Scientist: The target is the Ben and cat operon transcriptional regulator from Blautia, possibly just one domain of it: MDLKQLQYFVACAQTGSFSDATKVLYSTQPSVSKVIKSLEDTLGMQLFERLPRGIRLTVQGQKVYHYACRITNEIDVLENMASRRLLTVKYKL

The starting antibody Fv, numbered sequentially along each chain, is: VH: EVQLLESGGGLVQPGGSLRLSCAASGFTFSSYSMAWVRQAPGKGLEWVSRIMTNYDVTHYADSVKGRFTISRDNSKNTLYLQMNSLRAEDTAVYYCAGERAARFGFVYLPNHGGFAHWGQGTLVTVSS VL: DIQMTQSPSSLSASVGDRVTITCRASQSIVDFLAWYQQKPGKAPKLLIYKASSLHTGVPSRFSGSGSGTEFSLTISGLQPDDFATYYCQQWLGPPYTFGQGTKVEIK

The predicted pose of the binder on its target:
């Protein structure tokens, strides 16, 4: 399991389709589908169900999505904190 | 200071069209997913539409799908709502709202922090 | 679509009271829930996100709890400034539906 798989998973869940996820990820639909399949194989569970008009999280997919979103948010916080922490440490001393 | 300022509301007849604008300042507009939320007089809040950050990924409530189009111009820090085929039930105060997106490398994803920024609203009245 | 149902529709309480507003989702939304406060003629303000996280600048007398389908907003020690209508909103996925609102009136 890697961060690219989680990034792709969150984008698919938030856009509601593999096609729209390509716009967010700057990727292709075959690549998105392959990355999601790989994540599902790694976790041993189905994360999405197909609909006539896109995809939807399974019950297990919702649980994984909760943790994936927390990881995504912590990466954002860490990237922003690194800049602020470096600046703050530099000037407090 | 963060500001969202809606404009373009007014009186329009059923079947007419109207274009709302929302001017943003005081924050990095391109880092936010933007939305329209409406409130009919004396009623609750209704989510209408959202547009993700620098992407043409949009979502609509079923009640407006096919009639309303959300768009944004990041170079002008402005959000838009084109409303066509207006009906009496579209009468409401329309709010512009923003949710900060989490950055994950070069990808922006909503961070589920709720609508932290709201405009004061613009009234749309659809009546004969 | 995920339906969000609030109860009660309205309540009256005195300054200093502890009040609780509930919100029920038609399916599990995990903890993807926000609470808003709206005063007459004003835009909503964010109070709580992710069910229990207090938004910056919100007084600590506001707290949120719950997960899955059942959620609560509690105001401990109601103040005159807390007279408002309160809305929950689900954030699992679009459409990001709101509850119908709960009006809190101060006696």
């Amino acid at each position: 399991m890697d961060l690219k798989q989680l990034q792709y998973f969150v984008a698919c869940a938030q856009t509601g389709s593999f096609s729209d996820a390509t716009k967010v990820l700057y990727s292709t639909q075959p690549s998105v589908s392959k990355v999601i399949k790989s994540l599902e194989d790694t976790l041993g569970m189905q994360l999405f169900e197909r609909l006539p008009r896109g995809i939807r999280l399974t019950v297990q997919g919702q649980k994984v999505y909760h943790y994936a979103c927390r990881i995504t948010n912590e990466i954002d916080v860490l990237e922003n904190m690194a800049s602020r922490r470096l600046l703050t440490v530099k000037y407090k001393l | 200071e963060v500001q969202l300022l809606e404009s373009g509301g007014g009186l329009v007849q059923p079947g007419g069209s109207l274009r709302l604008s929302c001017a943003a300042s005081g924050f990095t507009f391109s880092s936010y997913s933007m939305a329209w939320v409406r409130q009919a007089p004396g009623k609750g809040l209704e989510w209408v539409s959202r547009i993700m950050t620098n992407y043409d990924v949009t979502h609509y409530a079923d009640s407006v799908k096919g009639r309303f189009t959300i768009s944004r111009d990041n170079s002008k820090n402005t959000l838009y709502l084109q409303m066509n085929s207006l009906r009496a039930e579209d009468t409401a105060v329309y709010y512009c709202a923003g949710e900060r997106a989490a950055r994950f490398g070069f990808v922006y994803l909503p961070n589920h922090g709720g609508f932290a920024h709201w405009g004061q609203g613009t009234l749309v009245t659809v009546s004969s | 679509d995920i339906q969000m149902t609030q109860s009660p529709s309205s309540l009256s309480a005195s300054v200093g009271d502890r009040v609780t507003i509930t919100c029920r989702a038609s399916q599990s939304i995990v903890d993807f829930l926000a609470w808003y406060q709206q005063k007459p003629g004003k835009a909503p303000k964010l109070l709580i996100y992710k069910a229990s996280s207090l938004h910056t600048g919100v007084p600590s007398r506001f707290s949120g709890s719950g997960s899955g389908t059942e959620f609560s907003l509690t105001i401990s020690g109601l103040q005159p400034d807390d007279f408002a209508t309160y809305y929950c909103q689900q954030w699992l996925g679009p459409p990001y539906t709101f509850g119908q609102g709960t009006k809190v009136e101060i006696k």

Colleague: All structures and binding effects here come from computed models of the complex and their scoring, not from measurement.

Scientist: The first mutant is light-chain V30I. That CDR-L1 valine rests against the target's Q62 and H66. What does isoleucine do?

Colleague: The score is essentially unchanged, so the starting design remains the reference. Isoleucine meets the same residues, and its extra carbon apparently adds little.

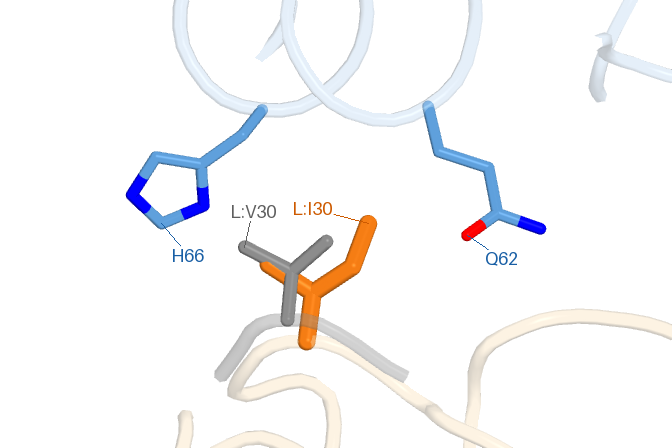
Light-chain V30I beside target Q62 and H66, with the old side chain gray, the new one orange and target residues blue. Each close-up shows one of several predicted models, with close polar atoms joined by dashes; the text follows the consensus of the predictions, so the two can differ.

Scientist: Nearby, light-chain F32 lies against the target's Y65 and H66. What about F32D?

Colleague: It is predicted to be severely damaging, and we keep the phenylalanine. The mutant cannot be placed reliably on the target, so its contacts are unknown. A small, charged carboxylate is probably a poor substitute for a ring packed against other rings.

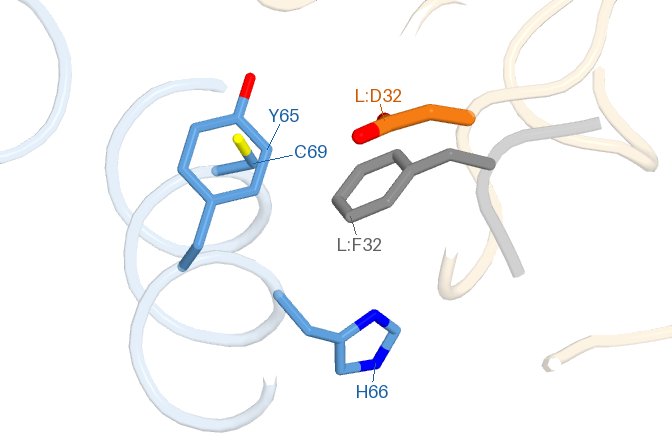
Light-chain F32D with target Y65, H66 and C69.

Scientist: In CDR-H3, heavy-chain F106 only grazes the target's Y26. How does F106P fare?

Colleague: It is predicted to be tolerated, without displacing the reference. Proline also just brushes Y26, which suggests that this ring contributes little to the interface.

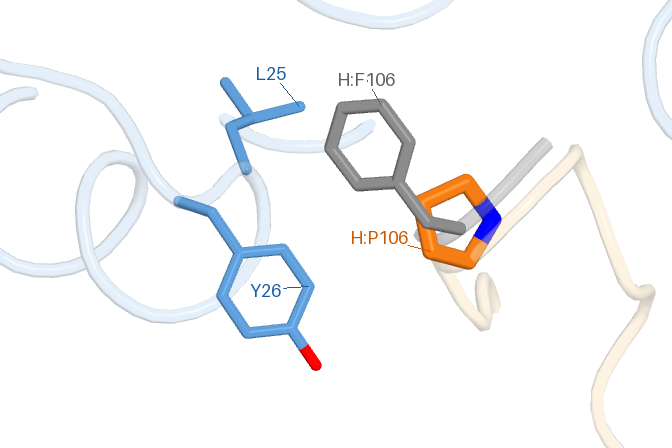
Heavy-chain F106P with target L25 and Y26.

Scientist: Further along that loop, heavy-chain G113 has no consistent contact with the target. What happens with G113Y?

Colleague: This mutant is superior by the score and becomes the reference. The tyrosine lies against the target's N73 and hydrogen-bonds to it. The gain plausibly comes from reaching a polar helix residue that glycine, having no side chain, leaves unused.

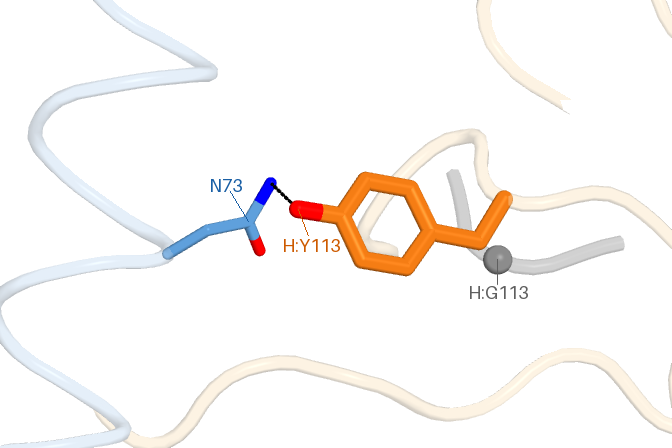
Heavy-chain G113Y with target N73.

Scientist: Heavy-chain R100, near the start of CDR-H3, forms a salt bridge with the target's D76. What about R100I?

Colleague: The predicted effect is negative, so arginine stays. Isoleucine makes no lasting target contact. It is shorter and uncharged, and the lost pairing with D76 probably goes uncompensated.

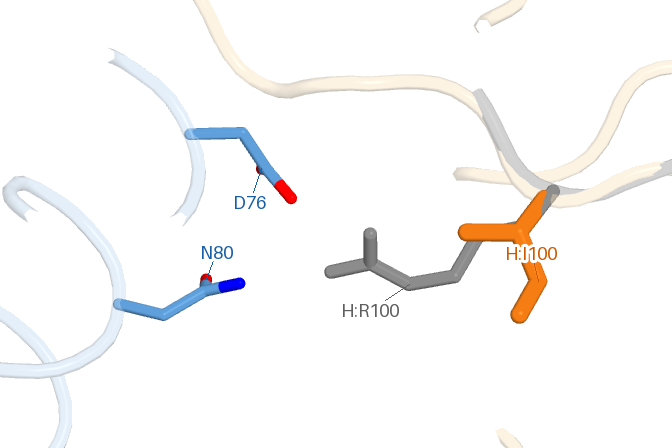
Heavy-chain R100I with target D76 and N80.

Scientist: And heavy-chain R100A, with a much smaller residue in place of that D76 partner?

Colleague: It too is predicted to bind worse than the reference and is dropped. Alanine does not engage the target, and heavy-chain Y113 loses its hydrogen bond to target N73. Since both replacements suffer, lost contact seems a likelier cause than crowding by isoleucine.

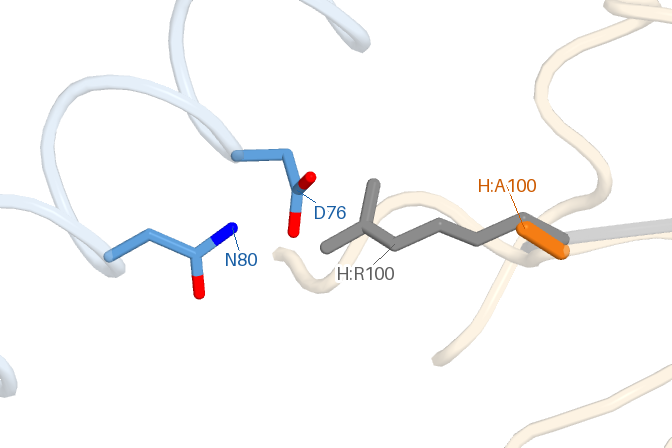
Heavy-chain R100A with target D76 and N80.

Scientist: Heavy-chain L109, in the middle of CDR-H3, nestles against the target's V10, A11 and T72. What does L109A do?

Colleague: It is far inferior by the score, so leucine is retained. Alanine only skims target V10, Q14 and T72. Heavy-chain M52 also loses its packing on target T15, and the heavy-chain G105 backbone its hydrogen bond to target E79. Leucine probably fills a largely nonpolar patch and helps seat the whole loop.

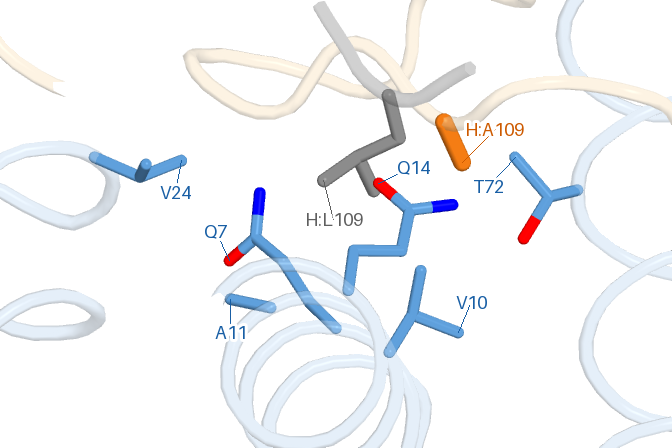
Heavy-chain L109A with target Q7, V10, A11, Q14, V24 and T72.

Scientist: Back at heavy-chain 113, the tyrosine packs and hydrogen-bonds with the target's N73. What about Y113P?

Colleague: The predicted effect is strongly negative, and tyrosine stays. Proline has no stable target contact, and neighboring heavy-chain H112 loses both its packing and its hydrogen bond with target Y65. Besides removing the ring, proline may force an unsuitable backbone shape here.

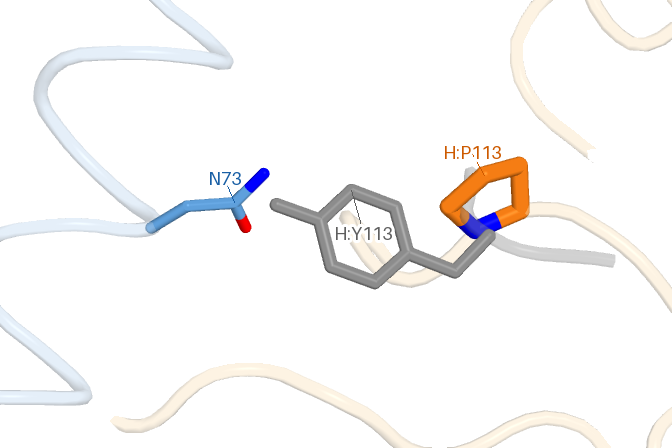
Heavy-chain Y113P with target N73.

Scientist: Light-chain L92, in CDR-L3, leans on the target's Q62. How does L92H compare?

Colleague: The mutant is predicted to bind worse and is set aside. Histidine keeps no regular contact with the target. Packing also disappears between heavy-chain Y113 and target N73, and between light-chain F32 and target H66. The flat, more polar ring may fit poorly enough to shift its surroundings.

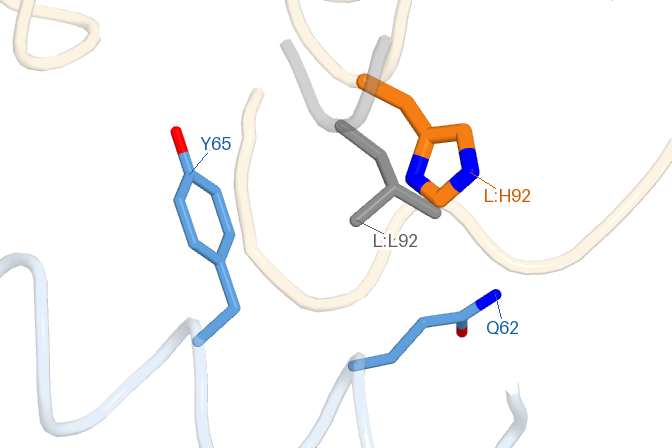
Light-chain L92H with target Q62 and Y65.

Scientist: Heavy-chain H112 sits against the target's Q14 and Y65 and hydrogen-bonds to Y65. What does H112R give?

Colleague: The score is about level, and the reference stands. Arginine has only glancing contact with target Q14, Y65 and C69, while heavy-chain A102 gains packing on target N73. Either that compensates, or the histidine's contacts are worth less than they appear.

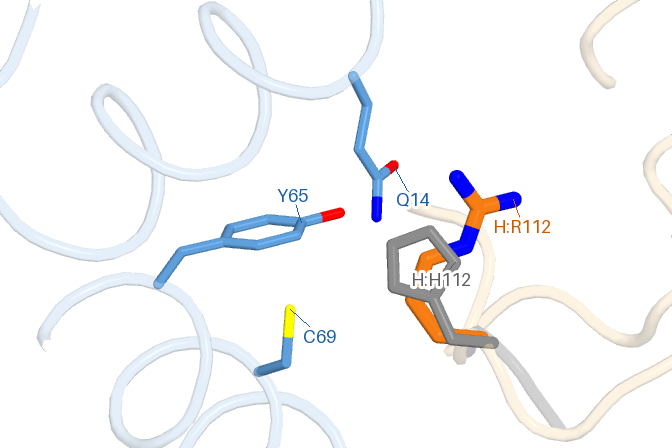
Heavy-chain H112R with target Q14, Y65 and C69.

Scientist: Heavy-chain P110 touches the target's Q14 and hydrogen-bonds to it through the backbone. What about P110D?

Colleague: That replacement is predicted to be advantageous, and it joins Y113 in the reference. Aspartate keeps the same contacts with Q14, while heavy-chain M52 loses its packing on target T15. The contacts do not explain the gain, though releasing proline's backbone constraint could play a part.

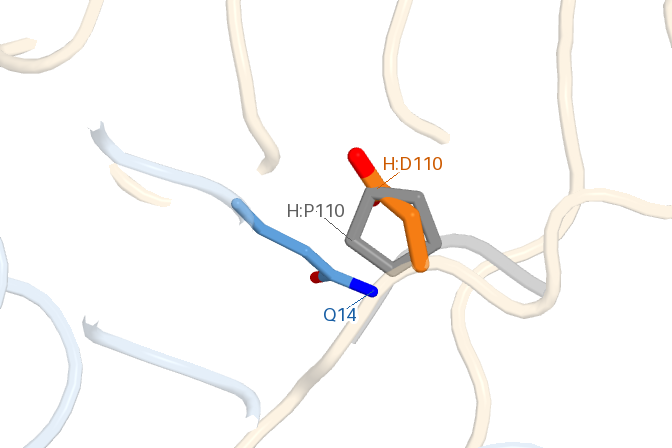
Heavy-chain P110D with target Q14.

Scientist: With that aspartate in place, heavy-chain H112 still packs against target Q14 and Y65, with its hydrogen bond to Y65. How does H112P do?

Colleague: It is predicted to bind better, so the reference now carries heavy-chain P110D+H112P+G113Y. Proline packs against target C69 in place of the histidine's partners. Heavy-chain L109 also stops packing on target Q7, and heavy-chain Y113 on target N73. With so much contact given up, the reason is uncertain. Proline may steady a useful loop shape while presenting a nonpolar surface to the cysteine.

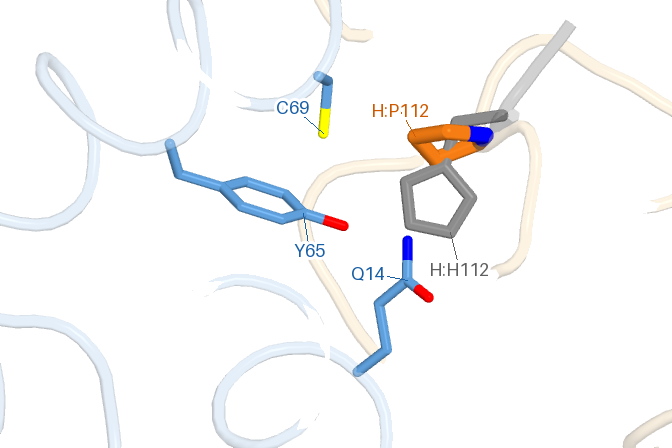
Heavy-chain H112P with target Q14, Y65 and C69.

Scientist: Heavy-chain A102, also in CDR-H3, rests on the target's D76. What happens with A102V?

Colleague: The predicted effect is neutral, and alanine stays. Valine touches target T72 as well as D76, and heavy-chain N111 gains a hydrogen bond to target N73. There seems to be room for a larger side chain, but the added contacts bring no clear benefit.

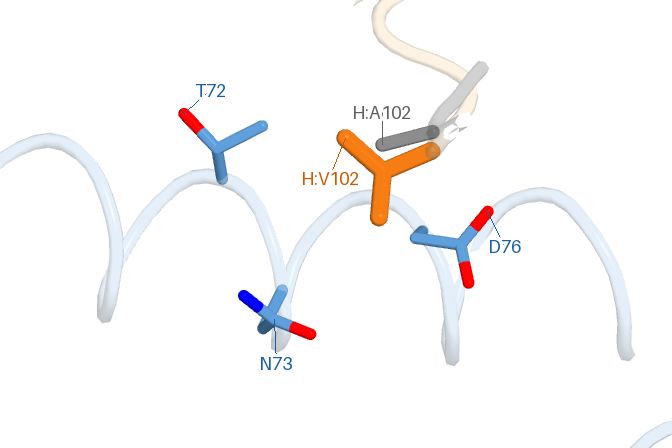
Heavy-chain A102V with target T72, N73 and D76.

Scientist: Next door, heavy-chain R103 packs against the target's E79 and forms a salt bridge with it, while its backbone hydrogen-bonds to target D76. What about R103S?

Colleague: Serine is predicted to be tolerated, though it is not carried forward. It maintains backbone hydrogen bonding with D76 and makes a hydrogen bond to E79, while heavy-chain V107 loses its packing on target L25. A neutral donor apparently serves this acidic spot about as well as a positive charge.

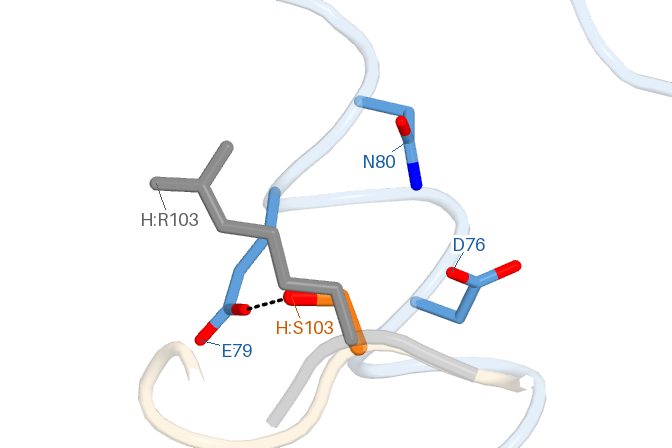
Heavy-chain R103S with target D76, E79 and N80.

Scientist: Returning to light-chain V30, against the target's Q62 and H66, what does V30L do?

Colleague: It is neither superior nor inferior by the score, so valine remains. Leucine has the same partners. As with isoleucine, the site seems to accept an aliphatic side chain without much preference for its branching.

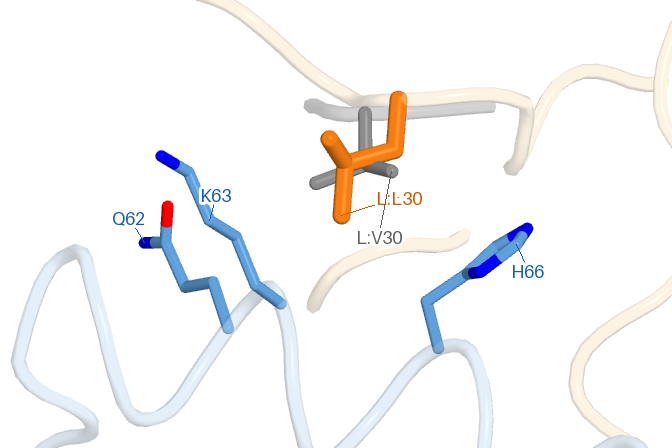
Light-chain V30L with target Q62, K63 and H66.

Scientist: Heavy-chain R100 still has its salt bridge to the target's D76. How does R100H fare?

Colleague: It scores much like the reference, which is kept. The salt bridge goes, and histidine packs against Y91 near the target's C-terminus. Heavy-chain V2 now touches target T88, heavy-chain T28 hydrogen-bonds to the backbone of target L86, and heavy-chain S31 hydrogen-bonds to target R85. These contacts may supply compensation that isoleucine and alanine lack, although those mutants come from an earlier reference.

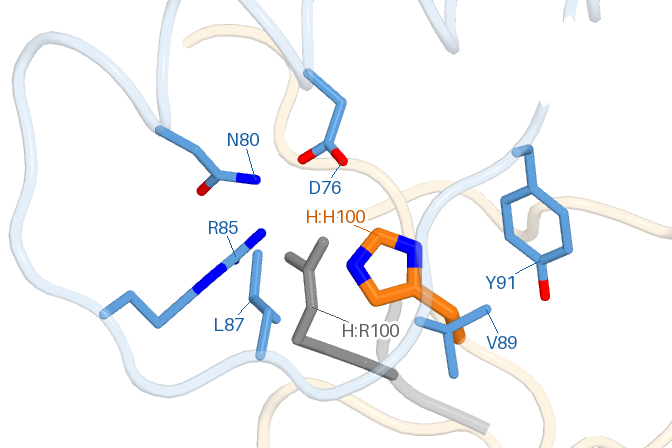
Heavy-chain R100H with target D76, N80, R85, L87, V89 and Y91.

Scientist: Light-chain Q27, in CDR-L1, makes only faint contact with the target's Q62. What about Q27R?

Colleague: No appreciable change in binding is predicted, and glutamine stays. Arginine is just as marginal against Q62, so the added charge seems to find no partner at this edge.

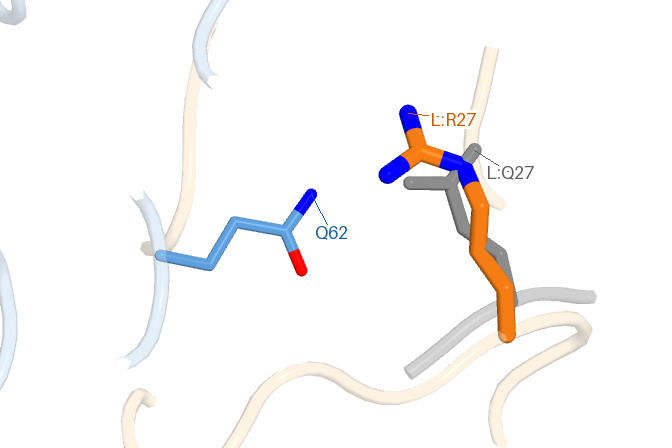
Light-chain Q27R with target Q62.

Scientist: Which design comes out best overall?

Colleague: The one with heavy-chain P110D+H112P+G113Y. It is far superior to the starting design by the score, and its interface is modelled with confidence. Its sequence is: VH: EVQLLESGGGLVQPGGSLRLSCAASGFTFSSYSMAWVRQAPGKGLEWVSRIMTNYDVTHYADSVKGRFTISRDNSKNTLYLQMNSLRAEDTAVYYCAGERAARFGFVYLDNPYGFAHWGQGTLVTVSS VL: DIQMTQSPSSLSASVGDRVTITCRASQSIVDFLAWYQQKPGKAPKLLIYKASSLHTGVPSRFSGSGSGTEFSLTISGLQPDDFATYYCQQWLGPPYTFGQGTKVEIK

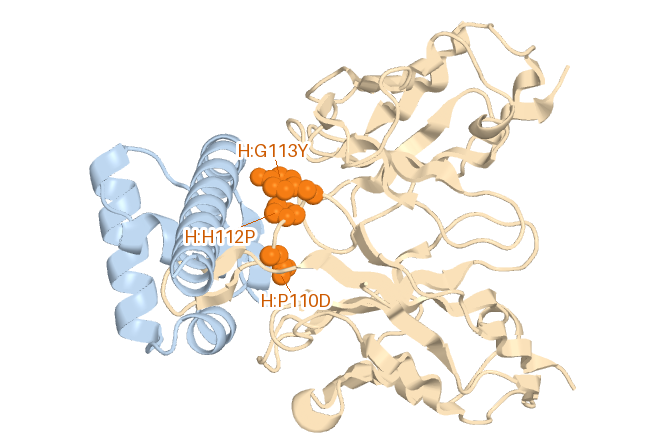
The final complex, with the target pale blue, the binder pale orange and the side chains that differ from the start as orange spheres.

Scientist: So what does this target want from a binder?

Colleague: The predictions favor nonpolar packing on its helices, with polar partners alongside. The clearest needs are a substantial hydrophobic side chain at heavy-chain 109, against target V10 and A11, and an aromatic ring at light-chain 32, against target Y65, H66 and C69. Leucine is preferred to histidine at light-chain 92, while valine, isoleucine and leucine all suit light-chain 30.

Near the target's acidic D76 and E79, arginine or serine serves at heavy-chain 103. Heavy-chain 100 favors arginine, or histidine with a different set of contacts. The modelled gains come from aspartate at heavy-chain 110, proline at 112 and tyrosine at 113, although that tyrosine's N73 contacts are no longer evident in the final model.

Other positions carry contacts but are untested. Heavy-chain F104 packs against target L3, Q7, T72 and I75, and heavy-chain V107 against target Q7, V24 and L25. Heavy-chain R50 and H59 hydrogen-bond to the target backbone at Q14 and T15, respectively, and light-chain D31 pairs with target R70.

Scientist: And what should be avoided?

Colleague: The predictions argue against cutting heavy-chain 109 down to alanine, putting aspartate at light-chain 32, or using alanine or isoleucine at heavy-chain 100. Proline depends on its exact position: in the heavy chain it is favored at 112, tolerated at 106 and strongly disfavored at 113.